# Fitting an antibody to an acidic carrier domain

A surface crowded with aspartate and glutamate poses a chemical problem: its carboxylates are well solvated, and a binder must repay the water it displaces with polar partners or close packing. The target here is a carrier domain-containing protein from Candidatus Woesebacteria, and the binder is an antibody Fv.

Target: MDETLNINKIKELLASQIGVEPEDIDEEDFFTEDLHMTPTDLTDFTNVLEKEGFNTAKVDFTEIETVGDLIEALFQHEELK

Starting design: VH: EVQLVESGGGLIQPGGSLRLSCAASGFDFSEYMMSWVRQAPGKGLEWVSVIYKKGRTSYADSVKGRFTISRDNSKNTLYLQMSSLRAEDTAVYYCARNFFSRFVYWGQGTMVTVSS VL: DIQMTQSPFTLSASVGDRVTITCRASQSSSFGTNWYQQKPGKAPKLLIYASSNLASGVPSRFSGSESGTDFTLTISSLQPEDFATYYCQQRHKSTYTFGQGTKVEIK

Predicted complex (target, then binder):
Amino acid sequence: MDETLNINKIKELLASQIGVEPEDIDEEDFFTEDLHMTPTDLTDFTNVLEKEGFNTAKVDFTEIETVGDLIEALFQHEELK
Amino acid sequence: EVQLVESGGGLIQPGGSLRLSCAASGFDFSEYMMSWVRQAPGKGLEWVSVIYKKGRTSYADSVKGRFTISRDNSKNTLYLQMSSLRAEDTAVYYCARNFFSRFVYWGQGTMVTVSS
Amino acid sequence: DIQMTQSPFTLSASVGDRVTITCRASQSSSFGTNWYQQKPGKAPKLLIYASSNLASGVPSRFSGSESGTDFTLTISSLQPEDFATYYCQQRHKSTYTFGQGTKVEIK
């Protein structure tokens, strides 16, 4: 799987979810401090990711602070071809 | 091609200060997080510090309060300001470009020796 | 605090042998483990990322795997150019930890 395509897809989905453009999202953005997302917002986003074929079940969300953290965790567990 | 060239190493006495530089070329420096990783003679690798493209920093516990990582995007240069140096800080210091959790590109290192 | 314990510290093998290096983390990883090769006097080189993915230009005789908190690097048929020290590495939040290294010596 092309890492770049997955990164772009996740940014596009997140941008759509929170009402911004993909270029407004940076891998280093904190979900809470920078994107102003609540725990409910993040849960809703994980449902969007599951619907799009990403596997979130193995992600340890206690390790996830930034957009980049989530992307990297999803890429490790991505098995799509 | 990506190049990272460290400089500024040398011999310094305990308690002294030293600033390392890493000149970057072949990529858009402002778009990448960067790290310092060190290796004491005959020993393993030890991560020292990271700076994110927006300026957020993190440090290994062994250097917190003594080392400061910084960047100057207009000069494509990464810095490590070291102070209160100790003998255990003796190492080759590598500049590395991060991609997420991994260190993809490395310089060849600059040697810092802390000795009386 | 995350601890990464590599074994063995030193390994001697003949050309053509299957070599396995193990790295045990003190807890599970969401990001997997990266592996690096370092030859004397050189900077490290990324071999494996996210536990099992080969970095660009790395020969297919190298492979990686994970099971729980155990991570392995395997060289299926050791070559003379594989004499080096190998390091595992993980990230946890904004900190990074290396194993202590495994030196592979060719007989």

All structures are predicted, and effects on binding are computed from their interfaces rather than measured. Numbering is sequential along each chain; H: and L: mark the antibody's heavy and light chains, and target residues have no prefix. Each variant is built on, and compared with, the best so far, called the working design.

## Asparagine in place of H:Phe100

This CDR-H3 phenylalanine lies against Ile7, Glu27, Gly68, Ile71 and Glu72. With asparagine, predicted affinity is about the same, and the working design stands. The pose shifts and the amide touches only Glu72. New contacts elsewhere, including a salt bridge from H:Arg97 to Glu79, may offset the lost packing.

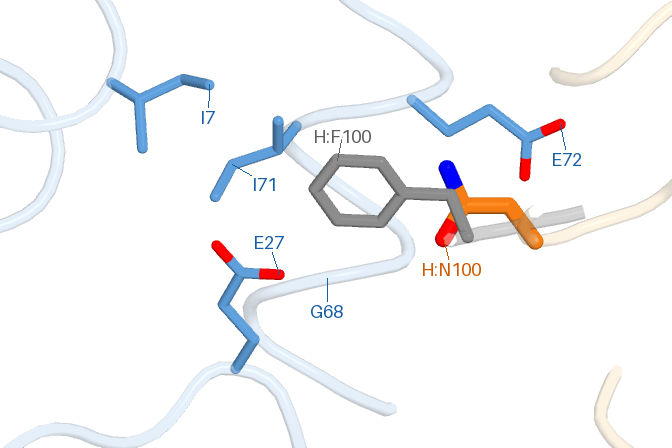
Asparagine (orange) in place of H:Phe100 (gray), with target residues Ile7, Glu27, Gly68, Ile71 and Glu72 in blue. Each close-up shows one of several predicted models, with close polar atoms joined by dashes; only those that persist from model to model count as bonds in the text.

## Lysine in place of L:Arg91

In CDR-L3, the arginine forms salt bridges with Asp69 and Glu72. Predicted affinity rises, and lysine is carried forward. It pairs with Asp69 alone, while H:Arg56 gains a salt bridge to Glu33 and L:His92 a hydrogen bond to Glu63. Other contacts lapse, so the benefit may come from a wider resettling of the interface.

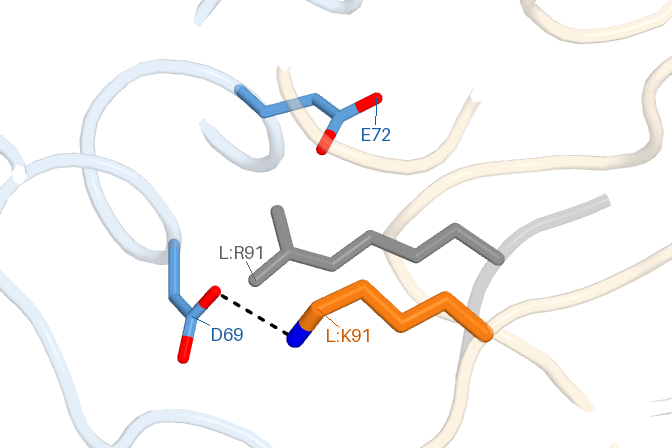
Lysine in place of L:Arg91, with Asp69 and Glu72.

## Tyrosine in place of H:Phe100, aspartate in place of H:Ser101

The phenylalanine now rests on Gly68, Ile71 and Glu72, and the serine hydrogen-bonds to Glu72. Together the mutations raise predicted affinity, and both join the working design. Tyrosine keeps the ring's contacts, reaches His77 and hydrogen-bonds to Glu27, while H:Tyr32 engages Glu79. The aspartate sits near the like charge of Glu72. The added contacts may outweigh that repulsion, but neither mutation is tested alone.

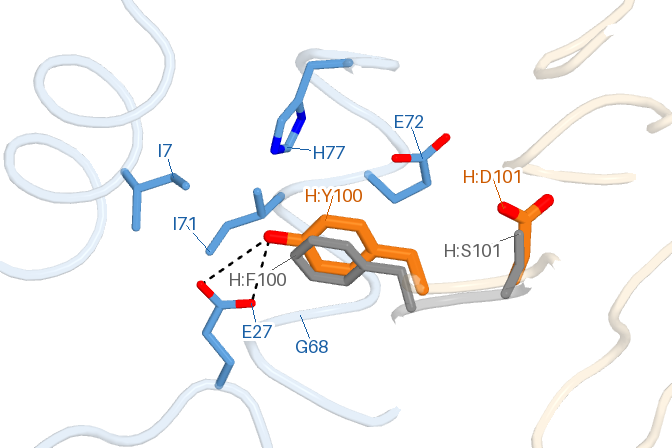
Tyrosine in place of H:Phe100 and aspartate in place of H:Ser101, with Glu27, Ile71, Glu72 and His77.

## Leucine in place of H:Tyr52, proline in place of L:Ser94

The CDR-H2 tyrosine leans on Glu28, and the CDR-L3 serine hydrogen-bonds to Glu65 through both backbone and side chain. Predicted affinity falls, so neither mutation is kept. Leucine still meets Glu28, but proline makes no lasting contact. Its lack of both a backbone NH and a hydroxyl could explain the fall, though leucine may contribute.

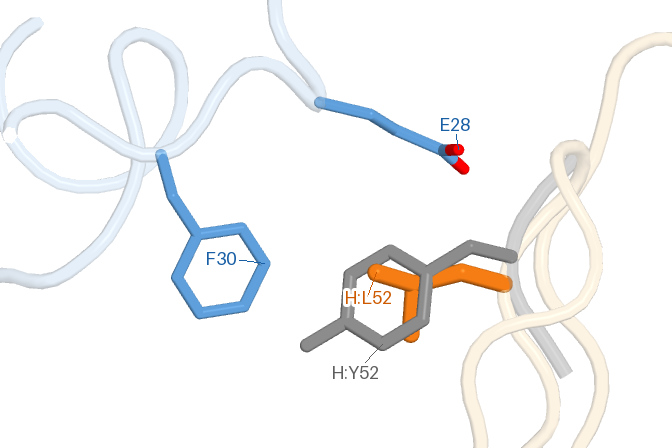
Leucine in place of H:Tyr52, with Glu28 and Phe30.

## Arginine in place of H:Phe99, leucine in place of L:Phe31

In CDR-H3, H:Phe99 covers His77, Glu78 and Glu79; in CDR-L1, L:Phe31 touches Ile64, Asp69, Glu72 and Ala73. The pair lowers predicted affinity and is dropped. In a shifted pose, arginine pairs with Glu27 and leucine misses Ile64. The new salt bridge apparently does not repay the lost aromatic packing.

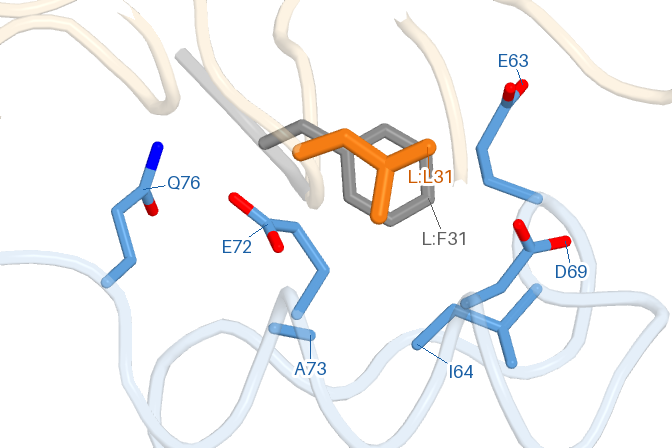
Leucine in place of L:Phe31, with Ile64, Asp69, Glu72 and Ala73.

## Alanine in place of H:Phe99

Here the only change is to the ring lying along His77, Glu78 and Glu79. Predicted affinity falls sharply, and phenylalanine stays. Alanine merely grazes the two glutamates, and H:Tyr32 loses Glu79. The ring probably both supplies contact surface and supports neighboring interactions.

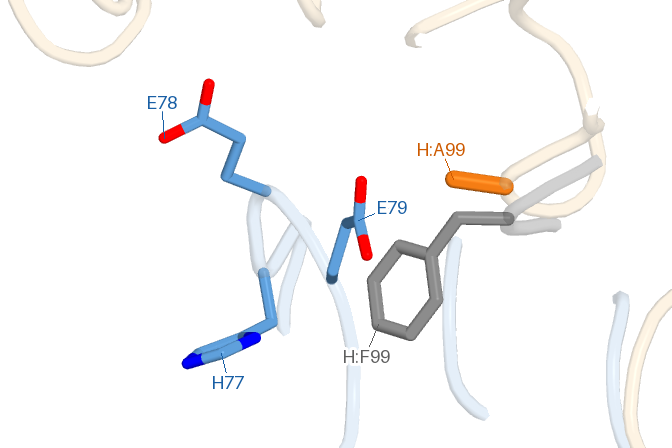
Alanine in place of H:Phe99, with His77, Glu78 and Glu79.

## Leucine in place of L:Thr95

This CDR-L3 threonine has no persistent target contact. Predicted affinity holds level, and the working design is unchanged. Leucine finds no partner either, which likely explains the indifference.

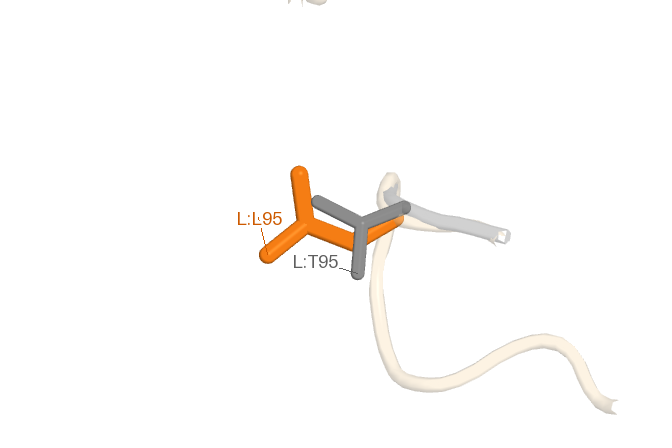
Leucine in place of L:Thr95, with no target residue near enough to draw.

## Asparagine in place of L:Lys93

In the same loop, the lysine rests against Glu65. The variant shows little change in predicted affinity and is set aside. Asparagine keeps that contact and adds hydrogen bonds to Glu65 and the Thr62 backbone. Such bonds may only replace those already made with water.

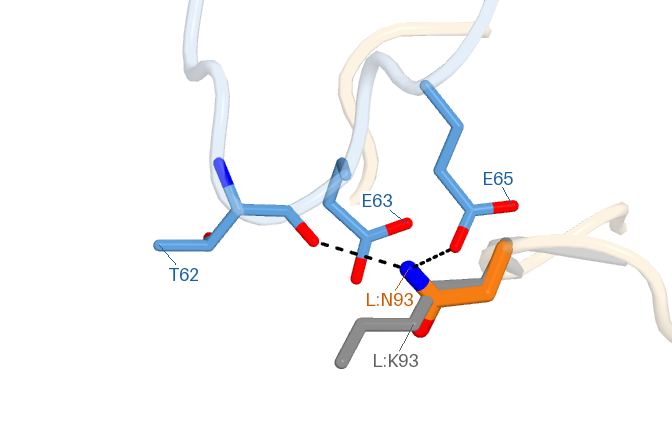
Asparagine in place of L:Lys93, with Thr62, Glu63 and Glu65.

## Arginine in place of H:Lys53

This CDR-H2 lysine pairs with Asp26 and meets Glu28 through packing and a backbone hydrogen bond. Predicted affinity scarcely moves, so lysine remains. Arginine preserves these contacts and adds a salt bridge to Glu28, suggesting that either long cation serves.

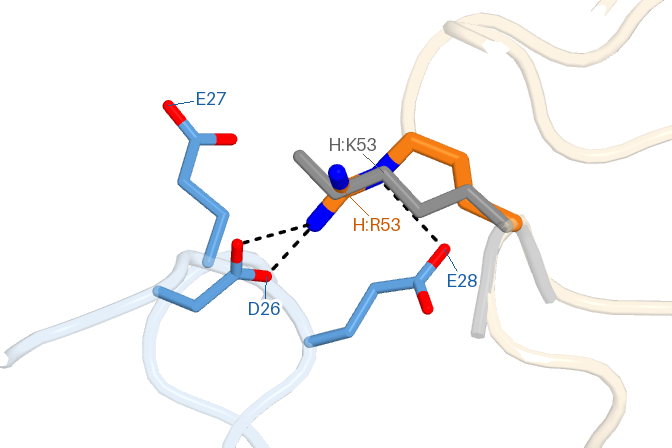
Arginine in place of H:Lys53, with Asp26, Glu27 and Glu28.

## Arginine in place of H:Tyr52

The tyrosine's partner is Glu28. Arginine leaves predicted affinity essentially unchanged and is not adopted. It lies against Glu28 without forming a salt bridge, so this position seems to offer packing more than charge pairing.

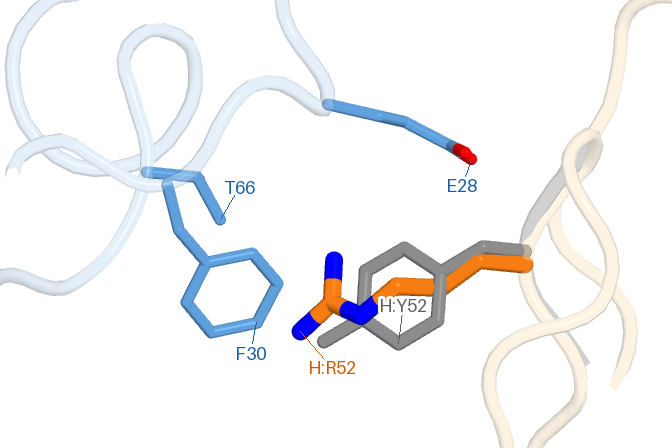
Arginine in place of H:Tyr52, with Glu28, Phe30 and Thr66.

## Arginine in place of H:Phe99, asparagine in place of H:Tyr100

The phenylalanine spans His77 to Glu79, while the tyrosine contacts Glu27, Gly68, Ile71, Glu72 and His77. Predicted affinity falls steeply, and both rings are retained. Arginine has no stable partner, and asparagine only brushes Glu72. Asparagine is tolerated in the starting design, perhaps because H:Phe99 is there to compensate.

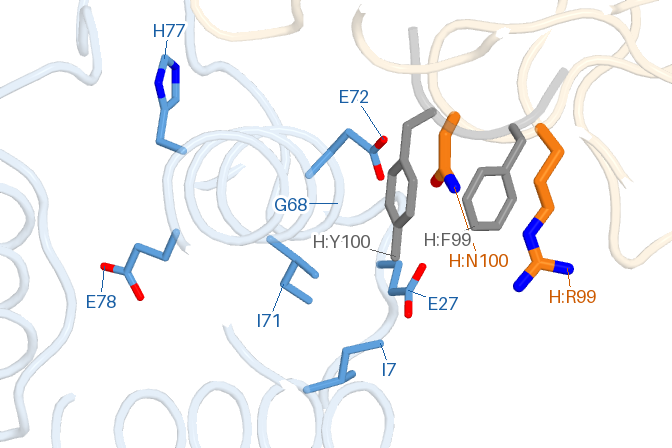
Arginine in place of H:Phe99 and asparagine in place of H:Tyr100, with Glu27, Ile71, Glu72, His77 and Glu78.

## Aspartate in place of L:Tyr49, asparagine in place of L:Ser56

The framework tyrosine touches Gln76, His77 and Glu78, and the CDR-L2 serine hydrogen-bonds to Glu78. A fall in predicted affinity rules the pair out. Neither replacement holds a target contact, and H:Tyr32 and H:Arg97 lose Glu79. Lost packing, lost hydrogen bonds and added negative charge could all contribute.

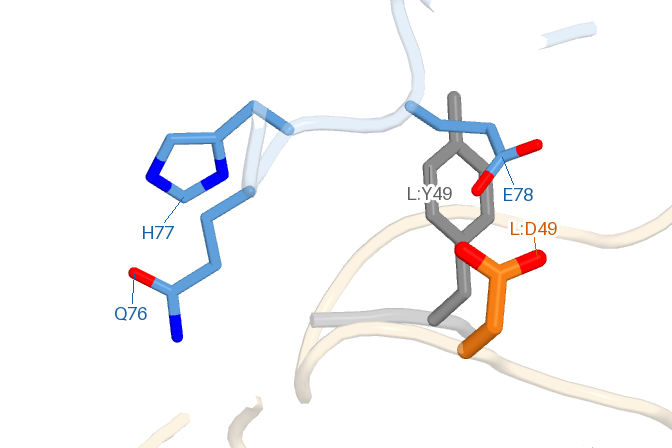
Aspartate in place of L:Tyr49, with Gln76, His77 and Glu78.

## Asparagine in place of H:Phe99, isoleucine in place of H:Tyr105

The phenylalanine sits against His77 to Glu79, whereas the tyrosine, also in CDR-H3, just skims Glu79. This variant falls far in predicted affinity and is discarded. Asparagine hydrogen-bonds to the Glu78 backbone and touches Glu79; isoleucine has no regular contact. A small amide seems a poor substitute for the ring, although the two effects cannot be separated.

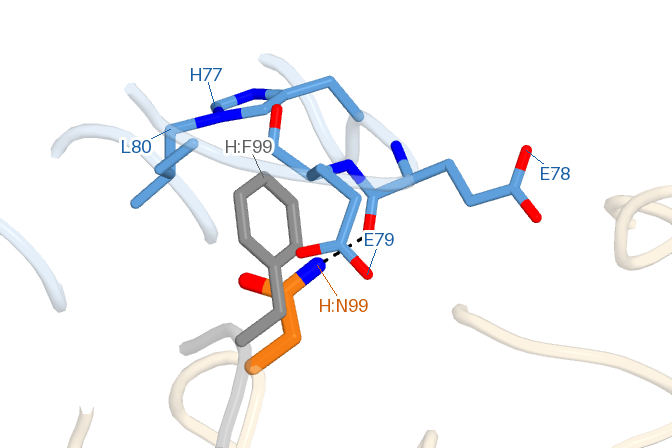
Asparagine in place of H:Phe99, with His77, Glu78, Glu79 and Leu80.

## Serine in place of H:Arg56, isoleucine in place of H:Phe99

The CDR-H2 arginine lies on Phe30 and pairs with Glu33, and the phenylalanine covers His77 to Glu79. Predicted affinity falls by a wide margin, and the working design stands. Serine hardly reaches Phe30, and isoleucine makes no sustained contact. Weakening two separate patches probably accounts for the loss.

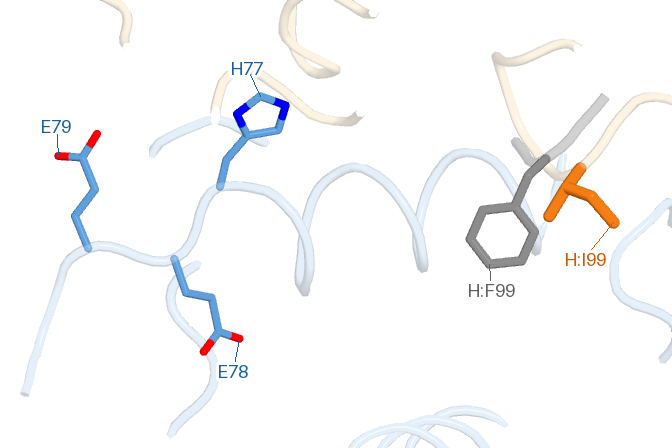
Isoleucine in place of H:Phe99, with His77, Glu78 and Glu79.

## Lysine in place of H:Arg102

This CDR-H3 arginine forms a salt bridge with Glu72 and a hydrogen bond to the His77 backbone. With lysine, predicted affinity falls, so arginine is kept. Both interactions survive, and only the packing of H:Tyr32 against Glu79 disappears. The contacts do not clearly explain the result.

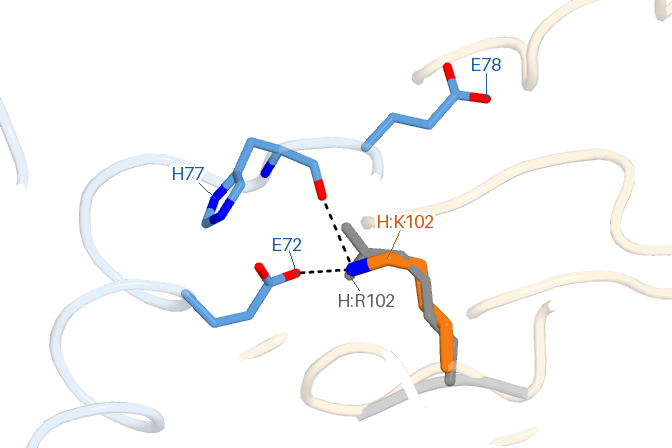
Lysine in place of H:Arg102, with Glu72, His77 and Glu78.

## Alanine in place of H:Met33, tryptophan in place of H:Phe99

The CDR-H1 methionine only grazes Glu28, while the phenylalanine rests along His77 to Glu79. Predicted affinity rises, and both mutations enter the working design. The pose shifts: tryptophan hydrogen-bonds to Glu3 and lies against Ile7, alanine brushes Glu27, and H:Lys54 gains a salt bridge to Asp26. An indole offers a broad nonpolar face and an NH donor, which may suit this mixed patch. Alanine may make room for it, but the credit belongs to the pair.

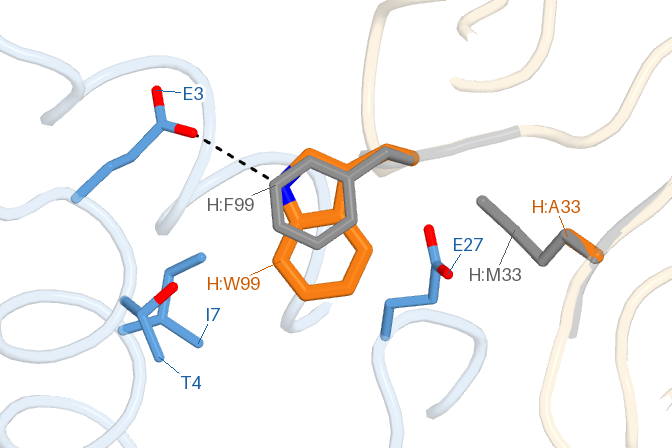
Tryptophan in place of H:Phe99 and alanine in place of H:Met33, with the old binder laid onto the new pose beside Glu3, Thr4, Ile7 and Glu27.

## The resulting design

The best design overall carries L:Lys91, H:Ala33, H:Trp99, H:Tyr100 and H:Asp101. Its predicted affinity is far above that of the start, and its interface is modelled with confidence.

Final design: VH: EVQLVESGGGLIQPGGSLRLSCAASGFDFSEYAMSWVRQAPGKGLEWVSVIYKKGRTSYADSVKGRFTISRDNSKNTLYLQMSSLRAEDTAVYYCARNWYDRFVYWGQGTMVTVSS VL: DIQMTQSPFTLSASVGDRVTITCRASQSSSFGTNWYQQKPGKAPKLLIYASSNLASGVPSRFSGSESGTDFTLTISSLQPEDFATYYCQQKHKSTYTFGQGTKVEIK

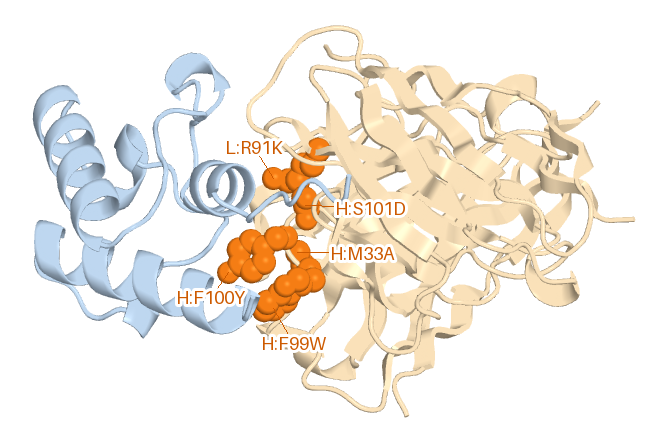
The whole final complex, with the target pale blue, the binder pale orange and side chains that differ from the start as orange spheres.

## What this target wants

Despite the target's acidity, the predictions favor an aromatic center in CDR-H3. H:Trp99, introduced with H:Ala33, meets Glu3 and Ile7. H:Tyr100, introduced with H:Asp101, covers Ile7, Glu27, Ile71, Glu72 and Phe75. From the light chain, L:Phe31 adds a ring against Glu63, Glu72 and Ala73.

Around these rings, the models favor cations facing carboxylates: H:Lys53, H:Lys54 and H:Arg56 along Asp26, Asp29 and Asp34, L:Lys91 at Asp69 and Glu72, and H:Arg102, now at Glu3. The preferred cation depends on the site, with lysine at L:91, arginine at H:102 and either at H:53.

Above all, the predictions argue against a nonaromatic residue at H:99, since every variant with one loses ground. They also disfavor the paired mutations that strip contacts from Glu65 or from Gln76 to Glu78. An extra charge or hydrogen bond does not by itself ensure higher predicted affinity.